# A nanobody against the strands of a UPF0145 protein

The binder covers a stretch of β-strands and a neighbouring loop on the UPF0145 protein J4G00_10665 from an Actinomycetes bacterium. This surface mixes nonpolar side chains with polar and charged ones. All structures and outcomes here are predictions from a structural model, not verified by experiment.

Target sequence: MLLSTTSEVPGHTITAYKGMVISQVTAGRHLGKDVLAGVRDVFGGRSKSLEKDLEAARQQALSELAAKAQQIGANAVVGIRLDMENVAGSMLLFVGQGTAVTATRG

Starting nanobody sequence: QVQLVESGGGSVQAGGSLRLSCAASGSPFILIFMGWYRQAPGKQRELVAAILNNGQIIYADFVKGRFTISRDNAKNTVYLQMNSLKPEDTAVYYCKALVIGLLPPNSRKSYWGQGTQVTVSS

Structure prediction before any mutation:
């Protein structure tokens, strides 16, 4: 599964458009507070647990986009956007979207 | 463009019930979440309840089982059943929707309703 933030798949030609795919991943209450507060001054660096949790949510959102695209017969997703929405002060929502396509090398 | 139409607010005595509705309509869209927020005078707007596209439901801690959010996907409408109302529930209640448009460029946008007053007398 090829993933692209542009409308193209480098080195490939799009042969069919399969449809829009969307993913949603919620991150727990502590992530919202830690993201807003920042912790660099307290430890002389960043909290590794917070960074790991945010990266996991982002990767899960991408993985879900790819899985949904595969279910409808695509081999690539183009025009990918990932955005974070604050649902409440204690919860973040990652929203991924893109267009599922078939693409062939050339 | 998406429009949110709220209804069901009003005045009740403590211990009473109200049911709020919010319908989303307009240009073709996918609904990512819909939910209810409230704002009492002099306070910041706070989440009451929300329901996500994937069916996940979120309640604020102060709800404590008194309110129930539900959704009719065919109508793009969410409901908030509010039971055992207390004077501290007095506020303007706002509907919020996060959507992705189905027309290019498929923009993600949030919309707010105009608000409906809920007043709970002791």
């Amino acid at each position: 599964m090829l993933l692209s933030t542009t409308s193209e798949v480098p080195g490939h030609t799009i042969t069919a458009y399969k449809g829009m795919v969307i993913s949603q991943v919620t991150a727990g209450r502590h992530l919202g507070k830690d993201v807003l507060a920042g912790v660099r001054d307290v430890f002389g660096g960043r909290s590794k647990s917070l960074e790991k949790d945010l990266e996991a949510a982002r990767q899960q959102a991408l993985s879900e986009l790819a899985a949904k695209a595969q279910q409808i017969g695509a081999n690539a997703v183009v025009g990918i956007r990932l955005d974070m929405e604050n649902v409440a002060g204690s919860m973040l929502l990652f929203v991924g979207q893109g267009t599922a396509v078939t693409a062939t090398r050339g | 463009q998406v429009q949110l139409v709220e209804s069901g607010g009003g005045s009740v005595q403590a211990g009473g019930s109200l049911r709020l509705s919010c319908a989303a309509s307009g240009s073709p869209f996918i609904l990512i979440f819909m939910g209810w927020y409230r704002q009492a005078p002099g306070k910041q707007r706070e989440l009451v309840a929300a329901i996500l596209n994937n069916g996940q439901i979120i309640y604020a801690d102060f709800v404590k089982g008194r309110f129930t959010i539900s959704r009719d996907n065919a109508k793009n409408t969410v409901y908030l059943q509010m039971n055992s109302l207390k004077p501290e529930d007095t506020a303007v209640y706002y509907c919020k929707a996060l959507v992705i448009g189905l027309l290019p460029p498929n923009s993600r946008k949030s919309y707010w309703g105009q608000g409906t007053q809920v007043t709970v007398s002791s």

Residues are numbered sequentially along each chain, not by an antibody scheme. Every change is in the binder, and each candidate is made from and compared with the working design, the best so far.

## CDR3 and CDR2 against the strands

The first candidate is L102E/R108Y, in CDR3. L102 only grazes target M20, while R108 lies against target D83 and forms salt bridges with D83 and E85. The pair makes for a binder of about the same predicted strength and is not kept. E102 has no steady contact, and Y108 rests on target D83 and V95. The added nonpolar contact may offset the lost salt bridges.

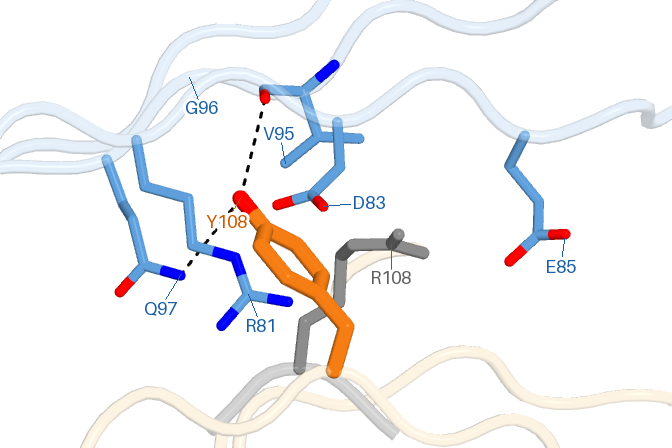
R108Y near target D83, E85 and V95, with the old side chain gray, the new one orange and target residues blue. Each close-up shows one of several predicted models, with close polar atoms joined by dashes; the text follows the consensus of the predictions, so the two can differ.

I58P/I100F replaces CDR2's I58, which sits on target M91, and CDR3's I100, which nestles against target M20, I22 and Q97. Predicted binding deteriorates sharply, and the candidate is dropped. The model cannot place it reliably. Proline may distort the backbone, or the phenyl ring may be too bulky, but the two effects cannot be separated.

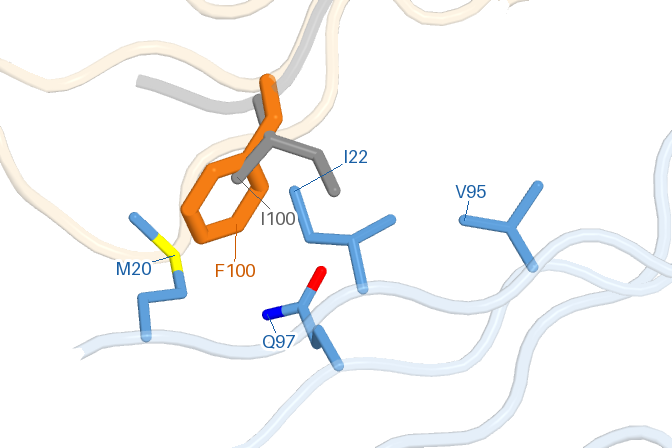
I100F with target M20, I22, V95 and Q97.

N53D puts a negative charge on a CDR2 residue that only brushes target Q24. The binder is predicted to hold the target less firmly, so N53 stays. No dependable complex emerges to explain this, though the charge is a plausible cause because the side chain hardly changes in size.

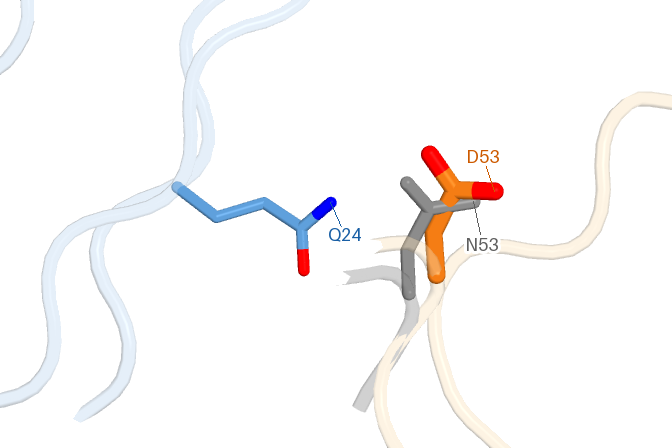
N53D beside target Q24.

Q56G/L102I alters CDR2's Q56, which hydrogen-bonds to target T26, and L102, at the edge of target M20. The pair is expected to impair binding and is set aside. Its placement is uncertain. Glycine cannot make the side-chain bond and adds flexibility, which makes it the likelier culprit, although it is not tested alone.

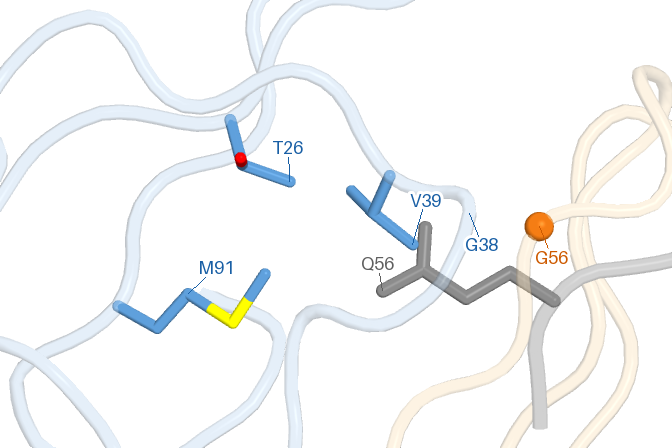
Q56G near target T26, G38, V39 and M91.

## Around the target's acidic strand and Q24

R108L removes the arginine that pairs with target D83 and E85. The change boosts predicted affinity and enters the working design. L108 lies against target D83 and V95, with a backbone hydrogen bond to D83. In CDR1, I30 gains contact with target M20 and F33 with target L93, while binder N106 leaves M20. Exposed salt bridges often contribute little, and covering V95 with a compact nonpolar group seems to be worth more.

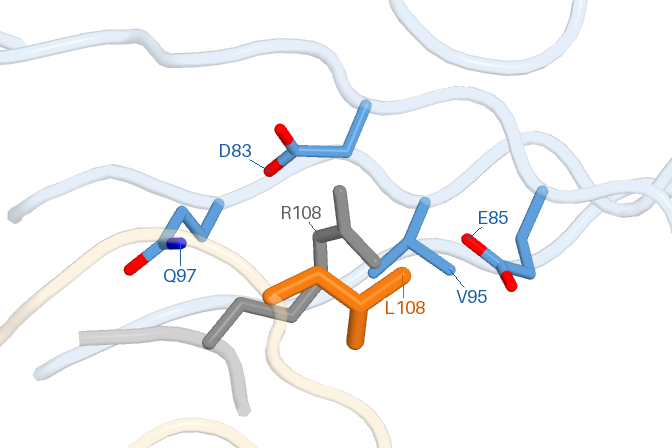
R108L among target D83, E85, V95 and Q97.

F33Q/P105M changes F33, now resting on target V87 and L93, and CDR3's P105, which has no lasting contact. Against the target, this makes for a worse binder in the model, and it is discarded. Q33 hardly reaches V87 and L93, and M105 finds no partner. Binder I32 and N54 lose their backbone hydrogen bonds to target Q24, and binder K96 its salt bridge to target E85. A polar amide is probably a poor cover for this nonpolar patch.

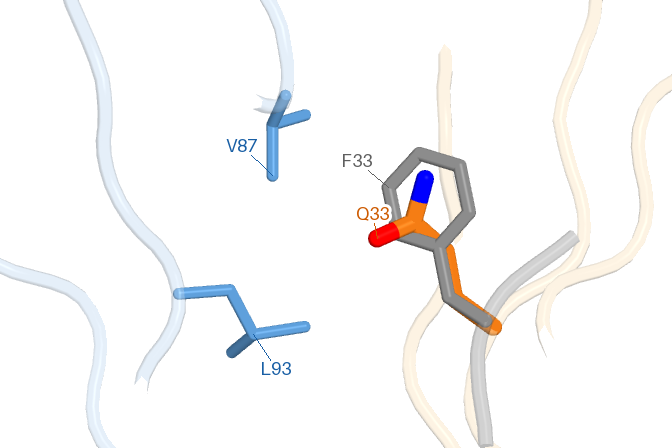
F33Q over target V87 and L93.

N53R/P105D puts opposite charges at N53, lightly touching target Q24, and P105, which has no steady partner. Modelled binding improves, and both changes are carried forward. R53 lies on target I22 and makes a backbone hydrogen bond to Q24, while D105 makes one to target R81. Binder L52 also settles on Q24 and N106 adds a hydrogen bond to target Q97, though L108 loses its bond to D83. Arginine's long stem may suit I22, and aspartate may suit the positive charge of R81, but neither change can take the credit alone.

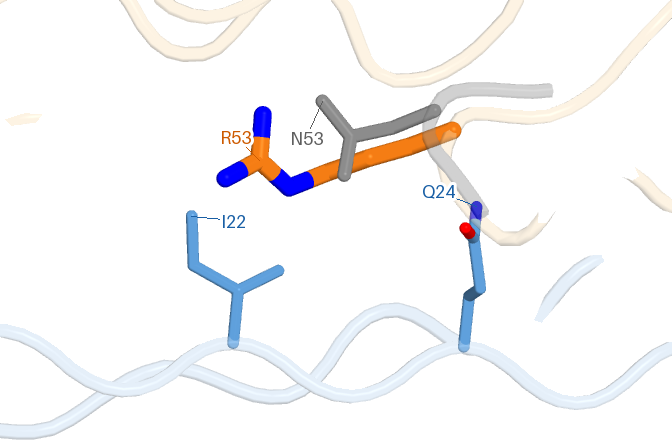
N53R with target I22 and Q24.

L52M/L108Q replaces two leucines, CDR2's L52 on target Q24 and L108 on target D83 and V95. The binder is expected to hold the target less firmly, so both leucines remain. M52 contacts target V87 instead, and binder I32 and N54 lose their backbone bonds to Q24. Q108 keeps the same neighbours but is more polar. Either the disturbance at Q24 or the poorer match to V95 could be responsible.

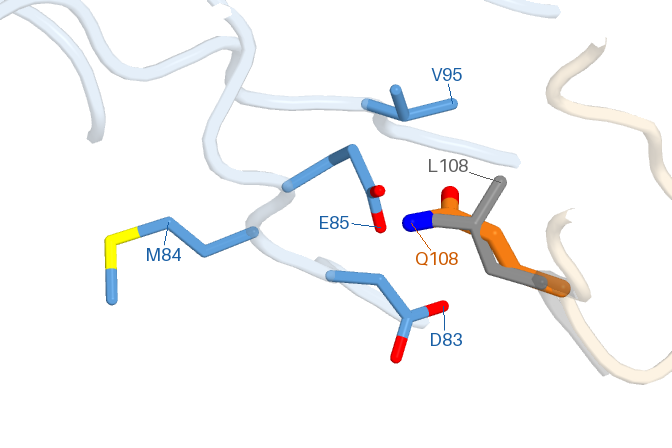
L108Q near target D83, E85 and V95, with the old binder laid onto the new pose.

## CDR3, CDR1 and their neighbours

I100A/L102S shrinks I100, seated against target M20, I22 and Q97, and L102, which now lacks a steady contact. The pair is predicted to impair binding and is not retained. A100 only skims Q97, S102 stays unengaged, and binder N106 loses a hydrogen bond to Q97. Alanine appears too short to cover M20 and I22.

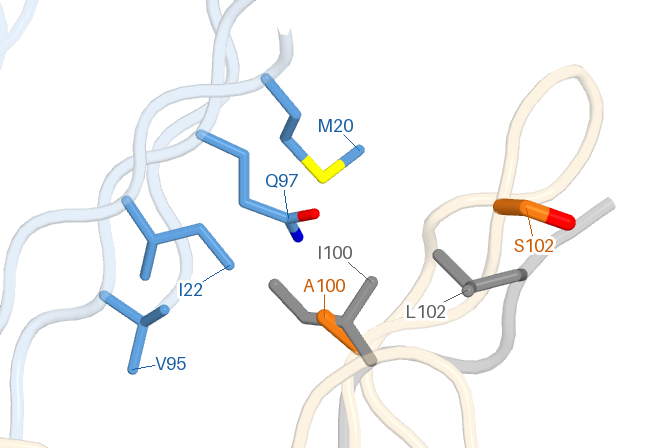
I100A/L102S with target M20, I22, V95 and Q97.

S107T adds a methyl group to a CDR3 residue in faint contact with target R81. It leaves predicted affinity about the same, and the working design stands. T107 is equally peripheral, and a new backbone hydrogen bond between binder N106 and R81 brings no evident benefit.

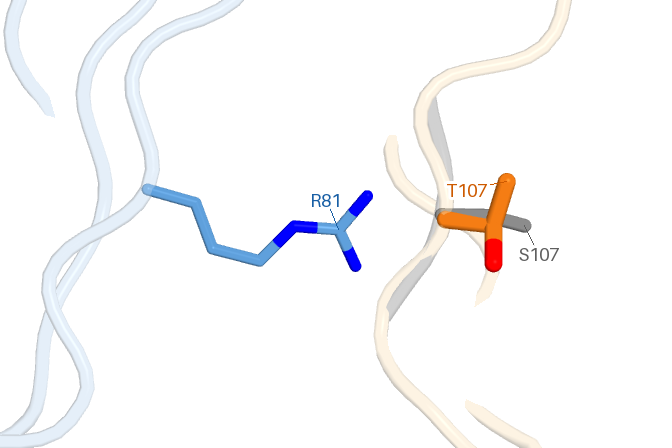
S107T beside target R81.

I32T/I100D changes CDR1's I32, which touches target V95 and makes a backbone hydrogen bond to target Q24, along with I100, on target M20, I22 and Q97. The model rates this a far worse binder, and it is dropped. No reliable binding geometry is found. Both changes put polar groups against nonpolar surface, and burying the charge of D100 would be especially costly.

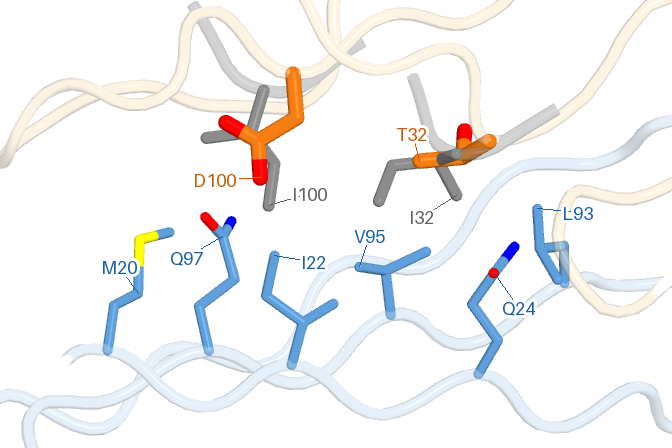
I32T/I100D near target M20, I22, Q24, V95 and Q97.

K96A removes the CDR3 lysine that forms a salt bridge with target E85. Computed binding deteriorates, so the lysine stays. A96 makes no lasting contact, and a new contact between binder L108 and E85 does not compensate. With R108 already gone, the change likely leaves E85 without a nearby positive charge.

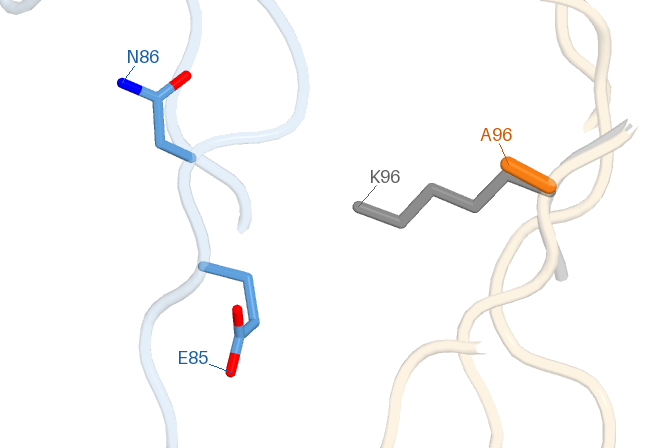
K96A near target E85 and N86.

F33L/R53K alters F33, on target V87 and L93, and R53, which lies on target I22 and bonds to Q24. The binder is predicted to hold the target about as firmly, and neither change is adopted. L33 keeps only V87, and K53 makes just glancing contact with I22 and Q24. Preserving nonpolar character at 33 and positive charge at 53 may matter more than the exact contacts.

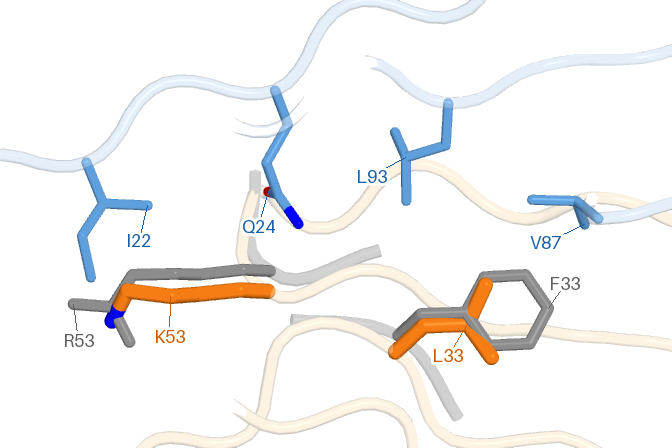
F33L/R53K with target I22, Q24, V87 and L93.

L98I/S107T changes CDR3's L98, which lies against target E85, and S107, at the fringe of target R81. The pair is predicted to improve binding and joins the working design. I98 stays on E85, and T107 still scarcely meets R81. Binder Y37 now leans on target V87, S110 hydrogen-bonds to E85, and N106 makes its backbone bond to R81. Since S107T alone has little effect, the gain likely comes from L98I or the combination. Isoleucine favors an extended backbone and may steady the base of CDR3.

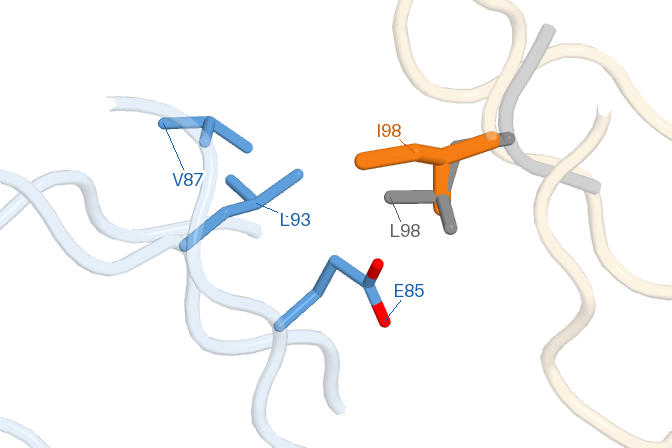
L98I near target E85, V87 and L93.

## CDR2 beside the target's loop

I57L/G101L alters CDR2's I57, which brushes target A37 and G38, and CDR3's G101, which has no steady partner. The pair spares predicted affinity without raising it and is not kept. Neither leucine engages the target. The salt bridge from binder K96 to target E85 disappears at no clear cost, so that bond alone may not explain the lysine's value.

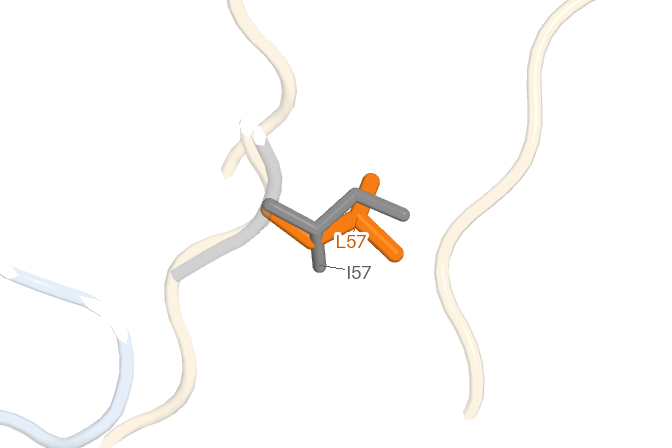
I57L, with no target residue close enough to be drawn.

I57L is then tried alone, again replacing the light contact with target A37 and G38. It makes for an essentially unchanged binder in the model and is not adopted. L57 has no steady contact, and binder Q56 loses a hydrogen bond to the backbone of G38. These contacts at the rim seem to contribute little.

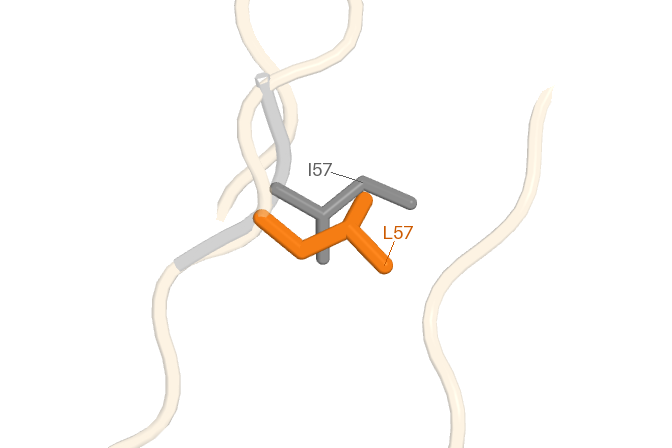
I57L as a single change, with no target residue near enough to show.

I57L/I58L combines that change with one at I58, which now rests on target L36, V39 and M91. Binding is expected to persist essentially unchanged, and the working design stands. L57 remains unengaged, and L58 keeps only M91, suggesting that M91 is the more important partner.

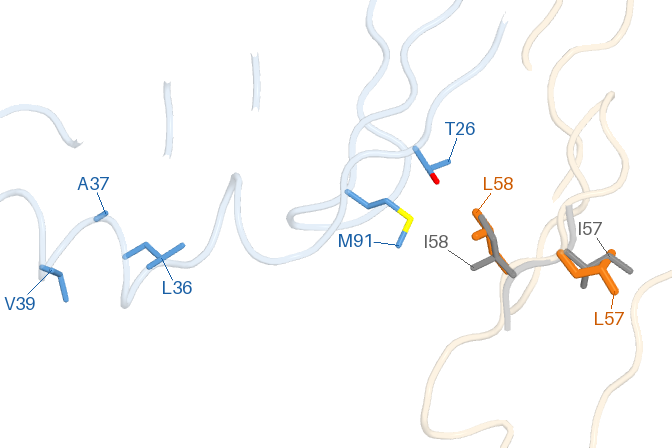
I57L/I58L near target T26, L36, A37, V39 and M91.

## The assembled interface

The best design carries N53R/L98I/P105D/S107T/R108L. It is predicted to bind far better than the starting nanobody, and its interface is modelled with confidence.

Final sequence: QVQLVESGGGSVQAGGSLRLSCAASGSPFILIFMGWYRQAPGKQRELVAAILRNGQIIYADFVKGRFTISRDNAKNTVYLQMNSLKPEDTAVYYCKAIVIGLLPDNTLKSYWGQGTQVTVSS

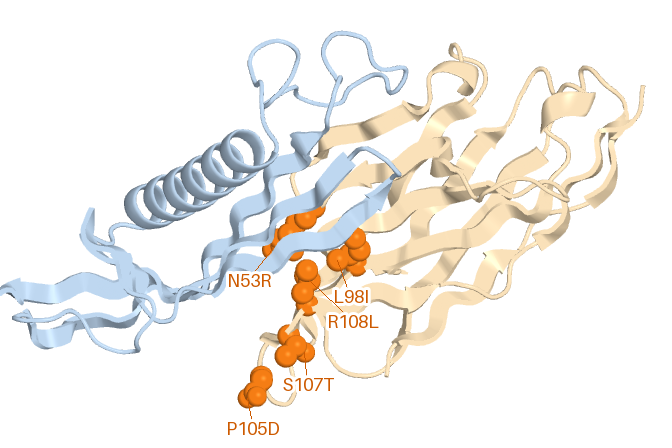
The whole final complex, with the target pale blue, the binder pale orange and side chains that differ from the start as orange spheres.

## What the target wants

The predictions favor nonpolar side chains over the target's strands: binder I100 on M20 and I22, I32 and L108 on V95, and phenylalanine or leucine at 33 on V87. Binder position 58 accepts isoleucine or leucine against target M91. Target E85 is best served by binder K96, with I98 alongside. A long, positive side chain suits binder position 53, and D105 is favored together with R53.

The preferred design also keeps binder L52 on target Q24, the hydrogen bonds from I32 and N54 to Q24, and the bond from Q56 to target T26. Binder positions 57, 101, 102 and 107 make little direct contact and appear to offer little on their own.

The predictions argue against aspartate at 53 and alanine at 96. Less certainly, because these changes come in pairs, they disfavor polar residues at 32 and 33, glutamine at 108, methionine at 52, glycine at 56, proline at 58, and a small, aromatic or charged replacement for I100.